# Varying a minibinder against a DUF4268 domain-containing protein

The binder covers one face of a helix in the target, a DUF4268 domain-containing protein, together with the loop that follows it and part of a nearby strand. Aromatic and aliphatic side chains give this surface a hydrophobic centre, bordered by charged and polar groups. The binder itself is a helical miniprotein of 72 residues.

Target sequence: MFSKAEAQQMKKEFWTSFAEAYPRKWMLYDTKIKDVTFKFYIDNKKAQVMLEIEPKDDEKRKIYFEKIESLKSILHEEFLPEAIFEKDYYLETGKAVSRIWVELIGISLYNMASWAMIFRFFSINMDAFERFFYEYEDYIKDLEINT

Starting binder sequence: ETELERVIDSFPDPAKVHSQVDMFLEANEDQKDDSEEDVEEAVDFLKPRLPDLSEADVREIARVALRFQKER

The two are predicted to dock like this:
Amino acid sequence: MFSKAEAQQMKKEFWTSFAEAYPRKWMLYDTKIKDVTFKFYIDNKKAQVMLEIEPKDDEKRKIYFEKIESLKSILHEEFLPEAIFEKDYYLETGKAVSRIWVELIGISLYNMASWAMIFRFFSINMDAFERFFYEYEDYIKDLEINT
Amino acid sequence: ETELERVIDSFPDPAKVHSQVDMFLEANEDQKDDSEEDVEEAVDFLKPRLPDLSEADVREIARVALRFQKER
């Protein structure tokens, strides 16, 4: 079992090791759509690559989600076969966001032997998700199509 | 384009700088402070990982990165 300080140090080592293994710019917050972000996630049970949609305006959130969901077959067939779509994902604060993600289980931040598998999972899936986003970003950005 | 992107893109190997800075911010996702003590901690973390950059350049990057995190 790791202390709080040891856990924080492992988290820092994890992320810097990922940066060294895959020294590239990821889109992350730079999607050109406010409150639509790509995120990496890791804990003691799972790793995720996700697109999170969190505009304060719930109607705008749902419109973005529905546009991306309308491309679900393309996303699954050409980019991320296992992508999970959740329109109303409730954070612990009670705030609703929308998420589309892929997930790897059976690994852990606290198991360094699993890190190479996690890094590969992050790299392959974030690259694929970003390629999907770049190809369809004009459609996703155009809110007037669905209103 | 953010100020962080503009500052990083001014360096010769911006992909490496982006990679290290973005992952530093990921490792410190809960930190929203940009005090001089926070900047010095970021420099201590980043400088060994960006050995080709001067300490002054790493400090500027750290300051901009922490401001970006605080403001998002």

All structures and outcomes described here are computed rather than measured, with each effect judged at the predicted interface.

In the starting design, the binder's second helix lies across target Trp15, Phe18, Ala19 and Phe40, while its other helices reach the margins of the site. Each step alters the best design so far and is compared with it.

## Step 1: A15P/F68W

The predicted effect of A15P/F68W is strongly negative. Binder Ala15, in the second helix, grazes target Pro23, Arg24 and Lys25, while binder Phe68, in the fourth, rests against target Tyr29. The variant cannot be placed reliably on the target. Proline may distort the helix, or tryptophan may be too bulky, but the two effects cannot be separated.

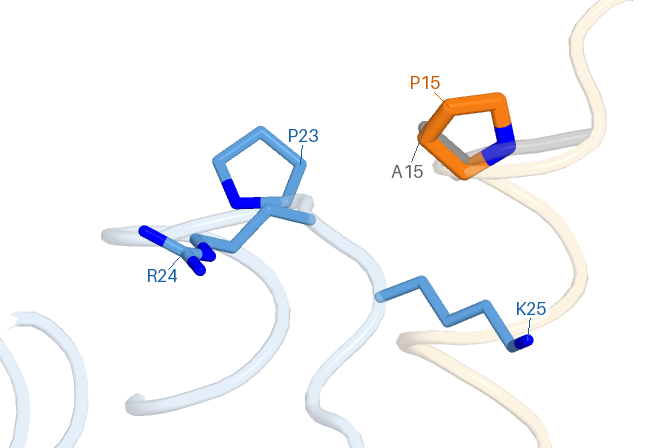
A15P laid onto the earlier design's pose near target Pro23, Arg24 and Lys25, with the old side chain gray, the new one orange and target residues blue. Throughout, dashed lines are the polar contacts of just the one model drawn; the text goes by what most predictions agree on, which may be fewer bonds.

## Step 2: F45W

F45W ranks better and is carried forward. In the binder's third helix, both the old phenylalanine and the new tryptophan lie against target Lys12 and Thr16. Since the partners are unchanged, the gain may come from the larger ring covering more of their nonpolar surface.

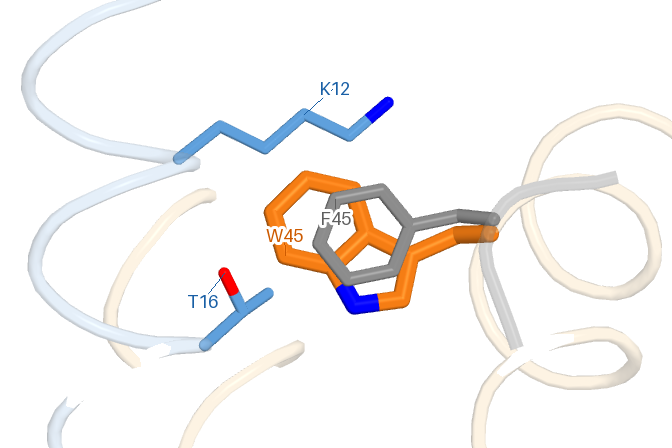
F45W beside target Lys12 and Thr16.

## Step 3: M23L

M23L is expected to reduce affinity greatly. Binder Met23 reaches from the second helix into the hydrophobic patch of target Trp15, Phe18, Ala19 and Phe40, and with leucine no dependable complex is predicted. Leucine is also hydrophobic, but it is shorter and branched, which suggests that shape matters here.

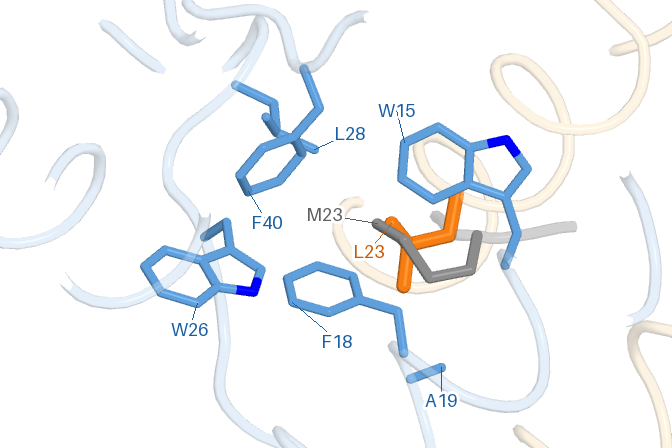
M23L among target Trp15, Phe18, Ala19, Trp26, Leu28 and Phe40.

## Step 4: S19F/F68W

S19F/F68W ranks far worse, and its position on the target is uncertain. Binder Ser19, in the second helix, hydrogen-bonds to the backbone of target Ala19 and Tyr22 and sits against target Pro23. A phenylalanine side chain cannot make those bonds. That could explain the loss, although the tryptophan replacing binder Phe68 beside target Tyr29 may contribute.

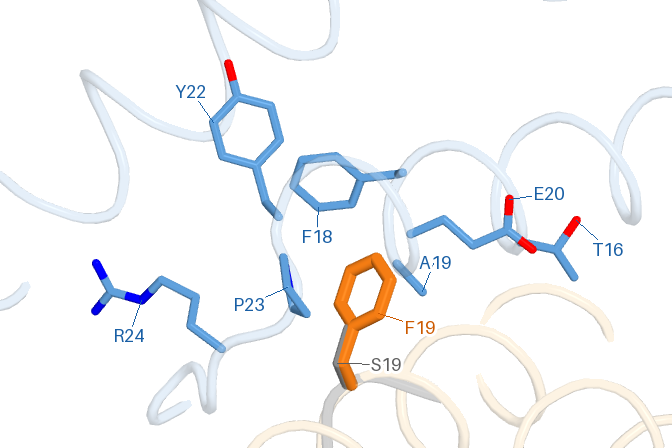
S19F superimposed on the earlier design's pose, near target Ala19, Tyr22 and Pro23.

## Step 5: Q20F/M23W

For Q20F/M23W, the predicted effect is large and negative. Binder Gln20 only skims target Thr16, Ala19 and Glu20, whereas binder Met23 occupies the hydrophobic patch. With rings at both positions, no clear binding arrangement emerges. Tryptophan may overfill the methionine's space, but either change could be responsible.

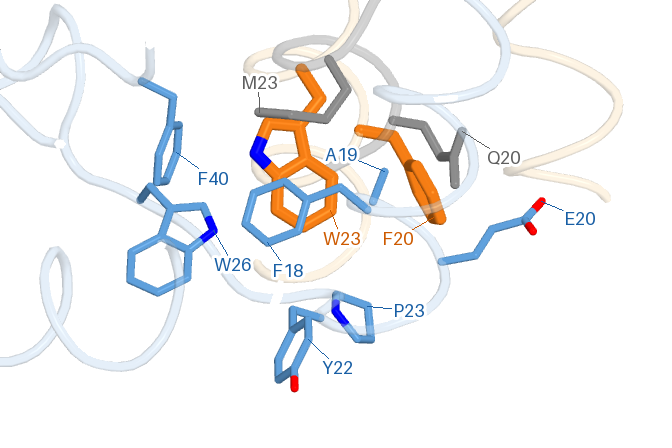
Q20F/M23W near target Phe18, Ala19, Glu20 and Phe40.

## Step 6: D22L

D22L ranks far below the best design so far. In that design, Asp22 of the binder's second helix touches target Leu28 and hydrogen-bonds to target Tyr29. Leucine could suit the nonpolar neighbour but cannot keep the hydrogen bond, which may be why the variant has no well-defined placement.

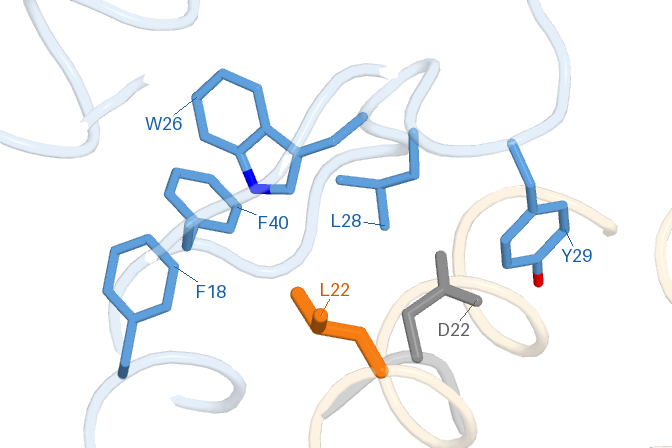
D22L with target Phe18, Trp26, Leu28, Tyr29 and Phe40.

## Step 7: E29N

E29N is expected to reduce affinity. Glu29, in a binder loop, forms a salt bridge with target Lys11. The shorter, neutral asparagine hardly reaches that lysine, so the lost charge pairing is the likely cost.

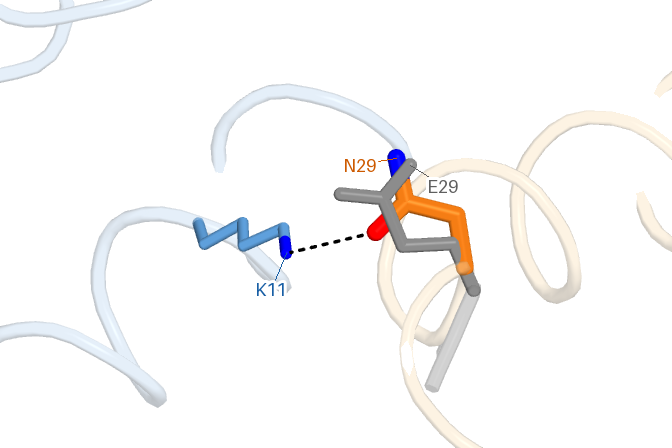
E29N beside target Lys11.

## Step 8: L4S

L4S has a strongly negative predicted effect and leaves the complex poorly defined. Leu4, in the binder's first helix, only brushes target Tyr29, too slight a contact to explain the result. A small polar serine may instead weaken the binder's own hydrophobic packing.

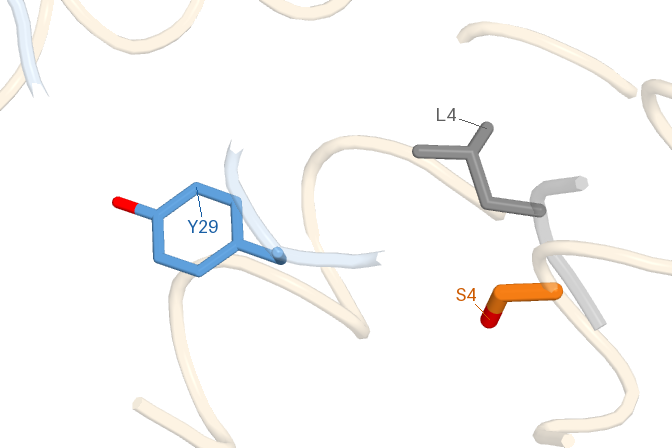
L4S near target Tyr29.

## Step 9: L4Y/A15V

L4Y/A15V ranks about the same and is not kept. Glancing contacts become firmer, with binder Tyr4 against target Tyr29 and binder Val15 against target Arg24. However, binder Ser19 loses its hydrogen bond to the backbone of target Tyr22. The added packing and the lost bond may cancel out.

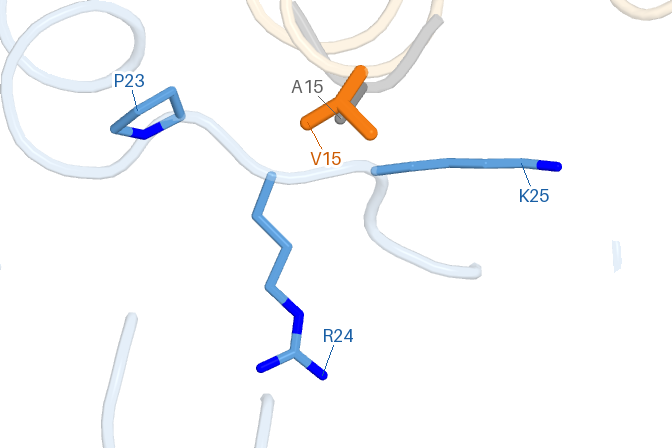
A15V alongside target Pro23, Arg24 and Lys25.

## Step 10: S19V

A large drop in affinity is expected from S19V, which yields no reliable binding geometry. Valine is only modestly larger than serine, but it branches close to the backbone and lacks the hydroxyl that bonds to target Ala19 and Tyr22. Even a fairly small nonpolar group appears to fit poorly here.

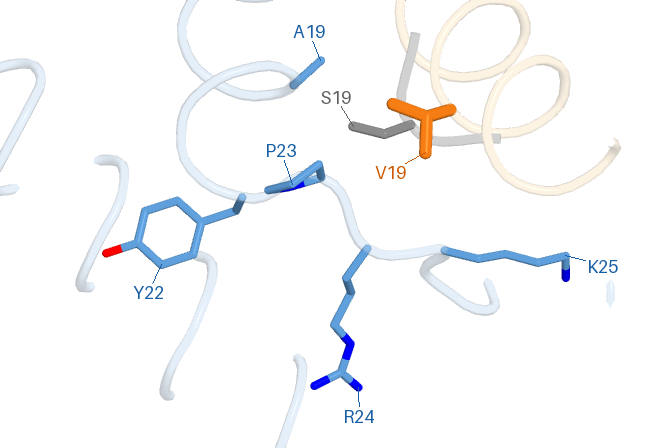
S19V near target Ala19, Tyr22 and Pro23.

## Step 11: S19Y

S19Y ranks far worse, with no settled position on the target. Tyrosine has a hydroxyl, but carries it at the far end of a ring, probably too distant to reproduce serine's bonds to the target backbone.

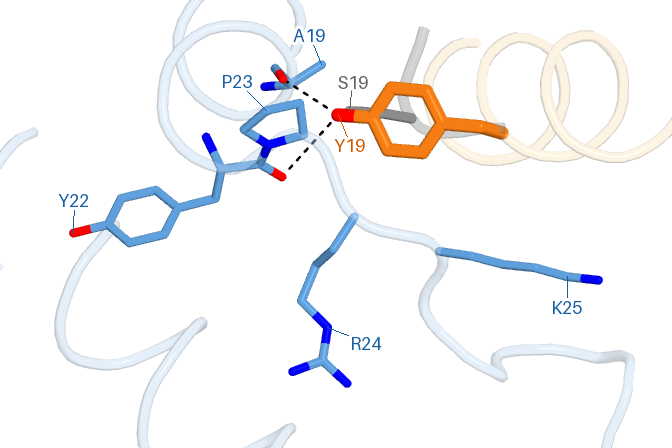
S19Y with target Ala19 and the stretch from Tyr22 to Lys25.

## Step 12: S19W

The predicted effect of S19W is strongly negative, and the variant cannot be placed with confidence. Serine lets the binder helix approach the backbone of target Ala19 and Tyr22 closely, and an indole ring probably has no room there.

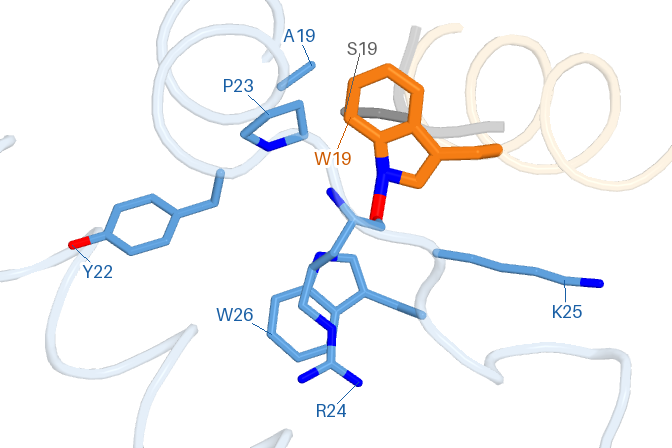
S19W with target Ala19 and the stretch from Tyr22 to Trp26.

## Step 13: A27M

A27M is expected to reduce affinity sharply. Ala27, near the end of the binder's second helix, nestles against target Trp15 while its backbone hydrogen-bonds to target Gln8. Methionine gives no trustworthy complex, perhaps because a long side chain pushes the two helices apart.

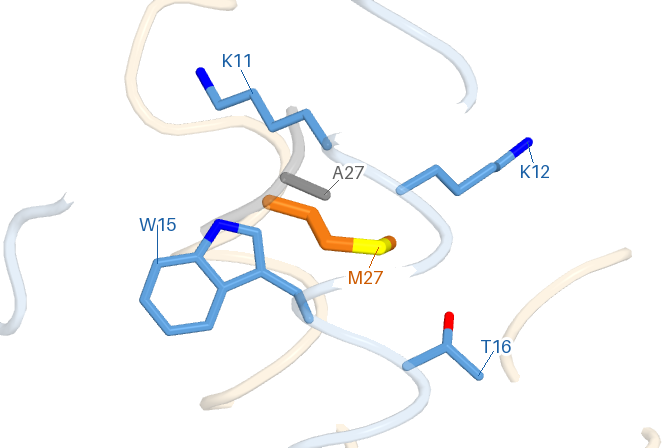
A27M near target Lys11, Lys12, Trp15 and Thr16.

## Step 14: A27Q

A27Q ranks far worse, and its binding arrangement is unresolved. Glutamine is polar but similar in length to methionine. Their shared outcome suggests that the space beside target Trp15 limits size, whatever the polarity.

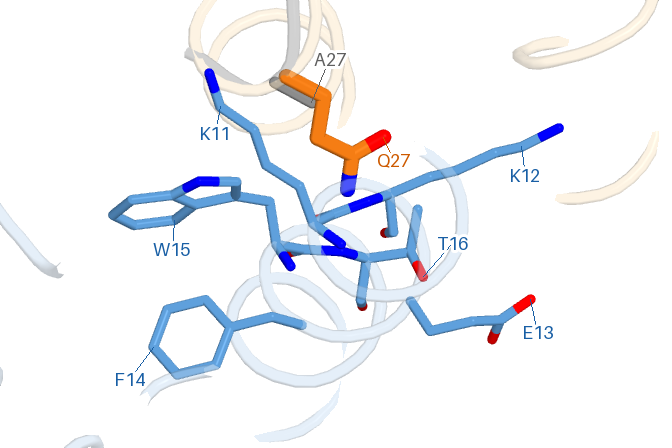
A27Q laid onto the earlier design's pose, beside target residues Lys11 to Thr16.

## Step 15: Q20M/E26K

Q20M/E26K is expected to enhance affinity, and both changes are carried forward. Binder Met20 settles against target Thr16, Ala19 and Glu20, which glutamine only skims. Binder Lys26 keeps the glutamate's contact with target Trp15 and adds a hydrogen bond to the backbone of target Phe40. Binder Ser19 also gains contact with target Arg24.

Methionine offers a flexible nonpolar surface, and lysine can donate a hydrogen bond where a charged glutamate cannot. Either or both may account for the gain.

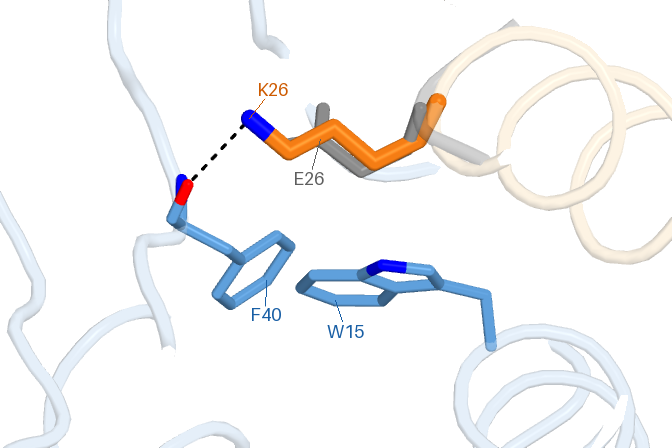
E26K beside target Trp15 and Phe40.

## Step 16: S19D

S19D ranks far worse, with no dependable placement. The serine it replaces bonds to the backbone of target Ala19 and Tyr22 and touches target Pro23 and Arg24. Aspartate is polar, but it is larger and its carboxylate cannot donate to a backbone carbonyl. Taken together, the replacements here point to a need for a small hydrogen-bond donor.

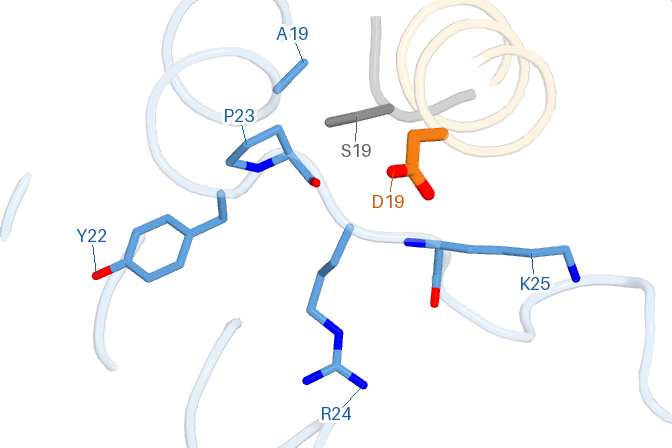
S19D near target Ala19, Tyr22, Pro23 and Arg24.

## Step 17: F24Y

The predicted effect of F24Y is strongly positive, and the change is kept. Phe24, in the binder's second helix, has no consistent target contact, and tyrosine only grazes target Lys12 and Thr16, so direct contact explains little. Elsewhere, binder Asp30 gains a salt bridge with target Lys11, and binder Trp45 exchanges its packing against target Thr16 for a hydrogen bond. The added hydroxyl may act indirectly, by adjusting how nearby residues meet the target.

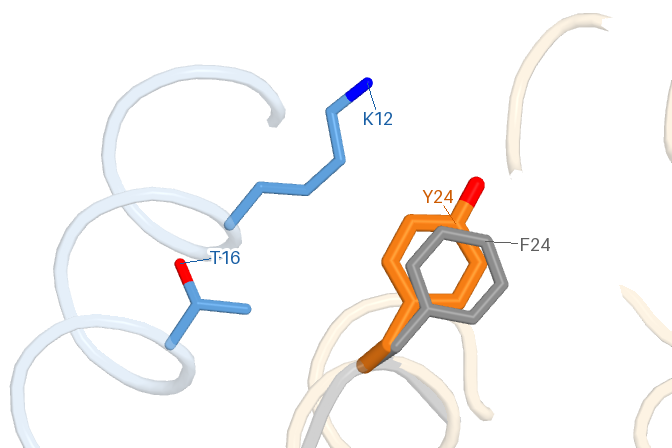
F24Y near target Lys12 and Thr16.

## Step 18: H18E/W45E

H18E/W45E is expected to reduce affinity greatly. At binder position 18, in the second helix, histidine and glutamate both touch target Lys25. Binder Trp45 covers target Gln9, Lys12 and Glu13 and bonds to target Thr16, whereas glutamate loses these contacts and puts a negative charge near target Glu13.

Hydrogen bonds from binder Ser19 to the backbone of target Ala19 and from binder Asn28 to target Gln8 also disappear. Binder Arg49 gains a hydrogen bond to target Thr16 and a salt bridge with target Glu20, apparently too little to compensate. W45E looks the more disruptive change, but it is not tested alone.

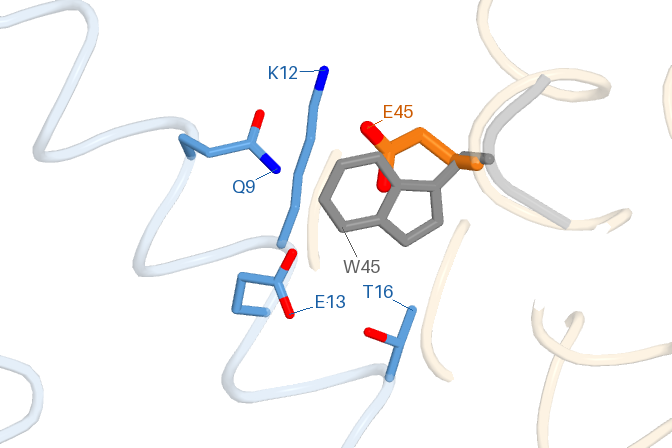
W45E with target Gln9, Lys12, Glu13 and Thr16.

## The final design

The best design overall carries Q20M/F24Y/E26K/F45W. It ranks far better than the start, and its interface is predicted with confidence.

Final binder sequence: ETELERVIDSFPDPAKVHSMVDMYLKANEDQKDDSEEDVEEAVDWLKPRLPDLSEADVREIARVALRFQKER

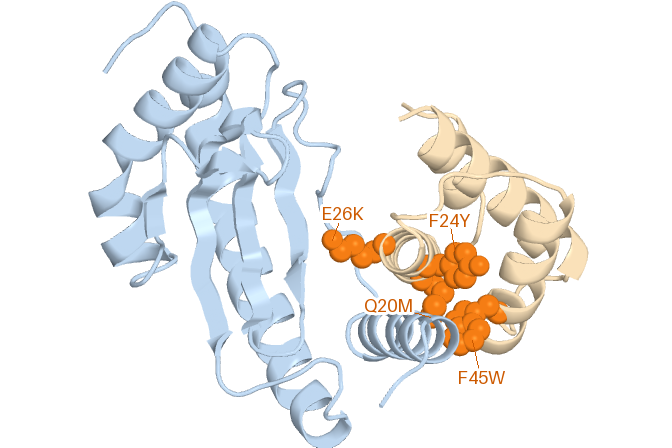
The whole final complex, with the target pale blue, the binder pale orange and the Q20M/F24Y/E26K/F45W side chains as orange spheres.

## What this target wants from a binder

The predictions favor a closely fitted second helix. On the binder, this means serine at position 19 to bond to the target backbone, flexible methionine at 23 for the patch around target Trp15 and Phe40, aspartate at 22 beside target Leu28, and small alanine at 27. Methionine at 20 and lysine at 26 are favored as a pair, and tyrosine at 24 is favored despite little direct contact.

Around this core, the predictions prefer a broad tryptophan ring at binder position 45, over target Lys12, and acidic binder loop residues within reach of target Lys11. They disfavor larger side chains at binder positions 19 and 27, leucine at 22 or 23, serine at 4 and asparagine at 29. Proline at 15, glutamate at 45 and tryptophan at 68 also call for caution, although each ranks poorly only in combination with another change.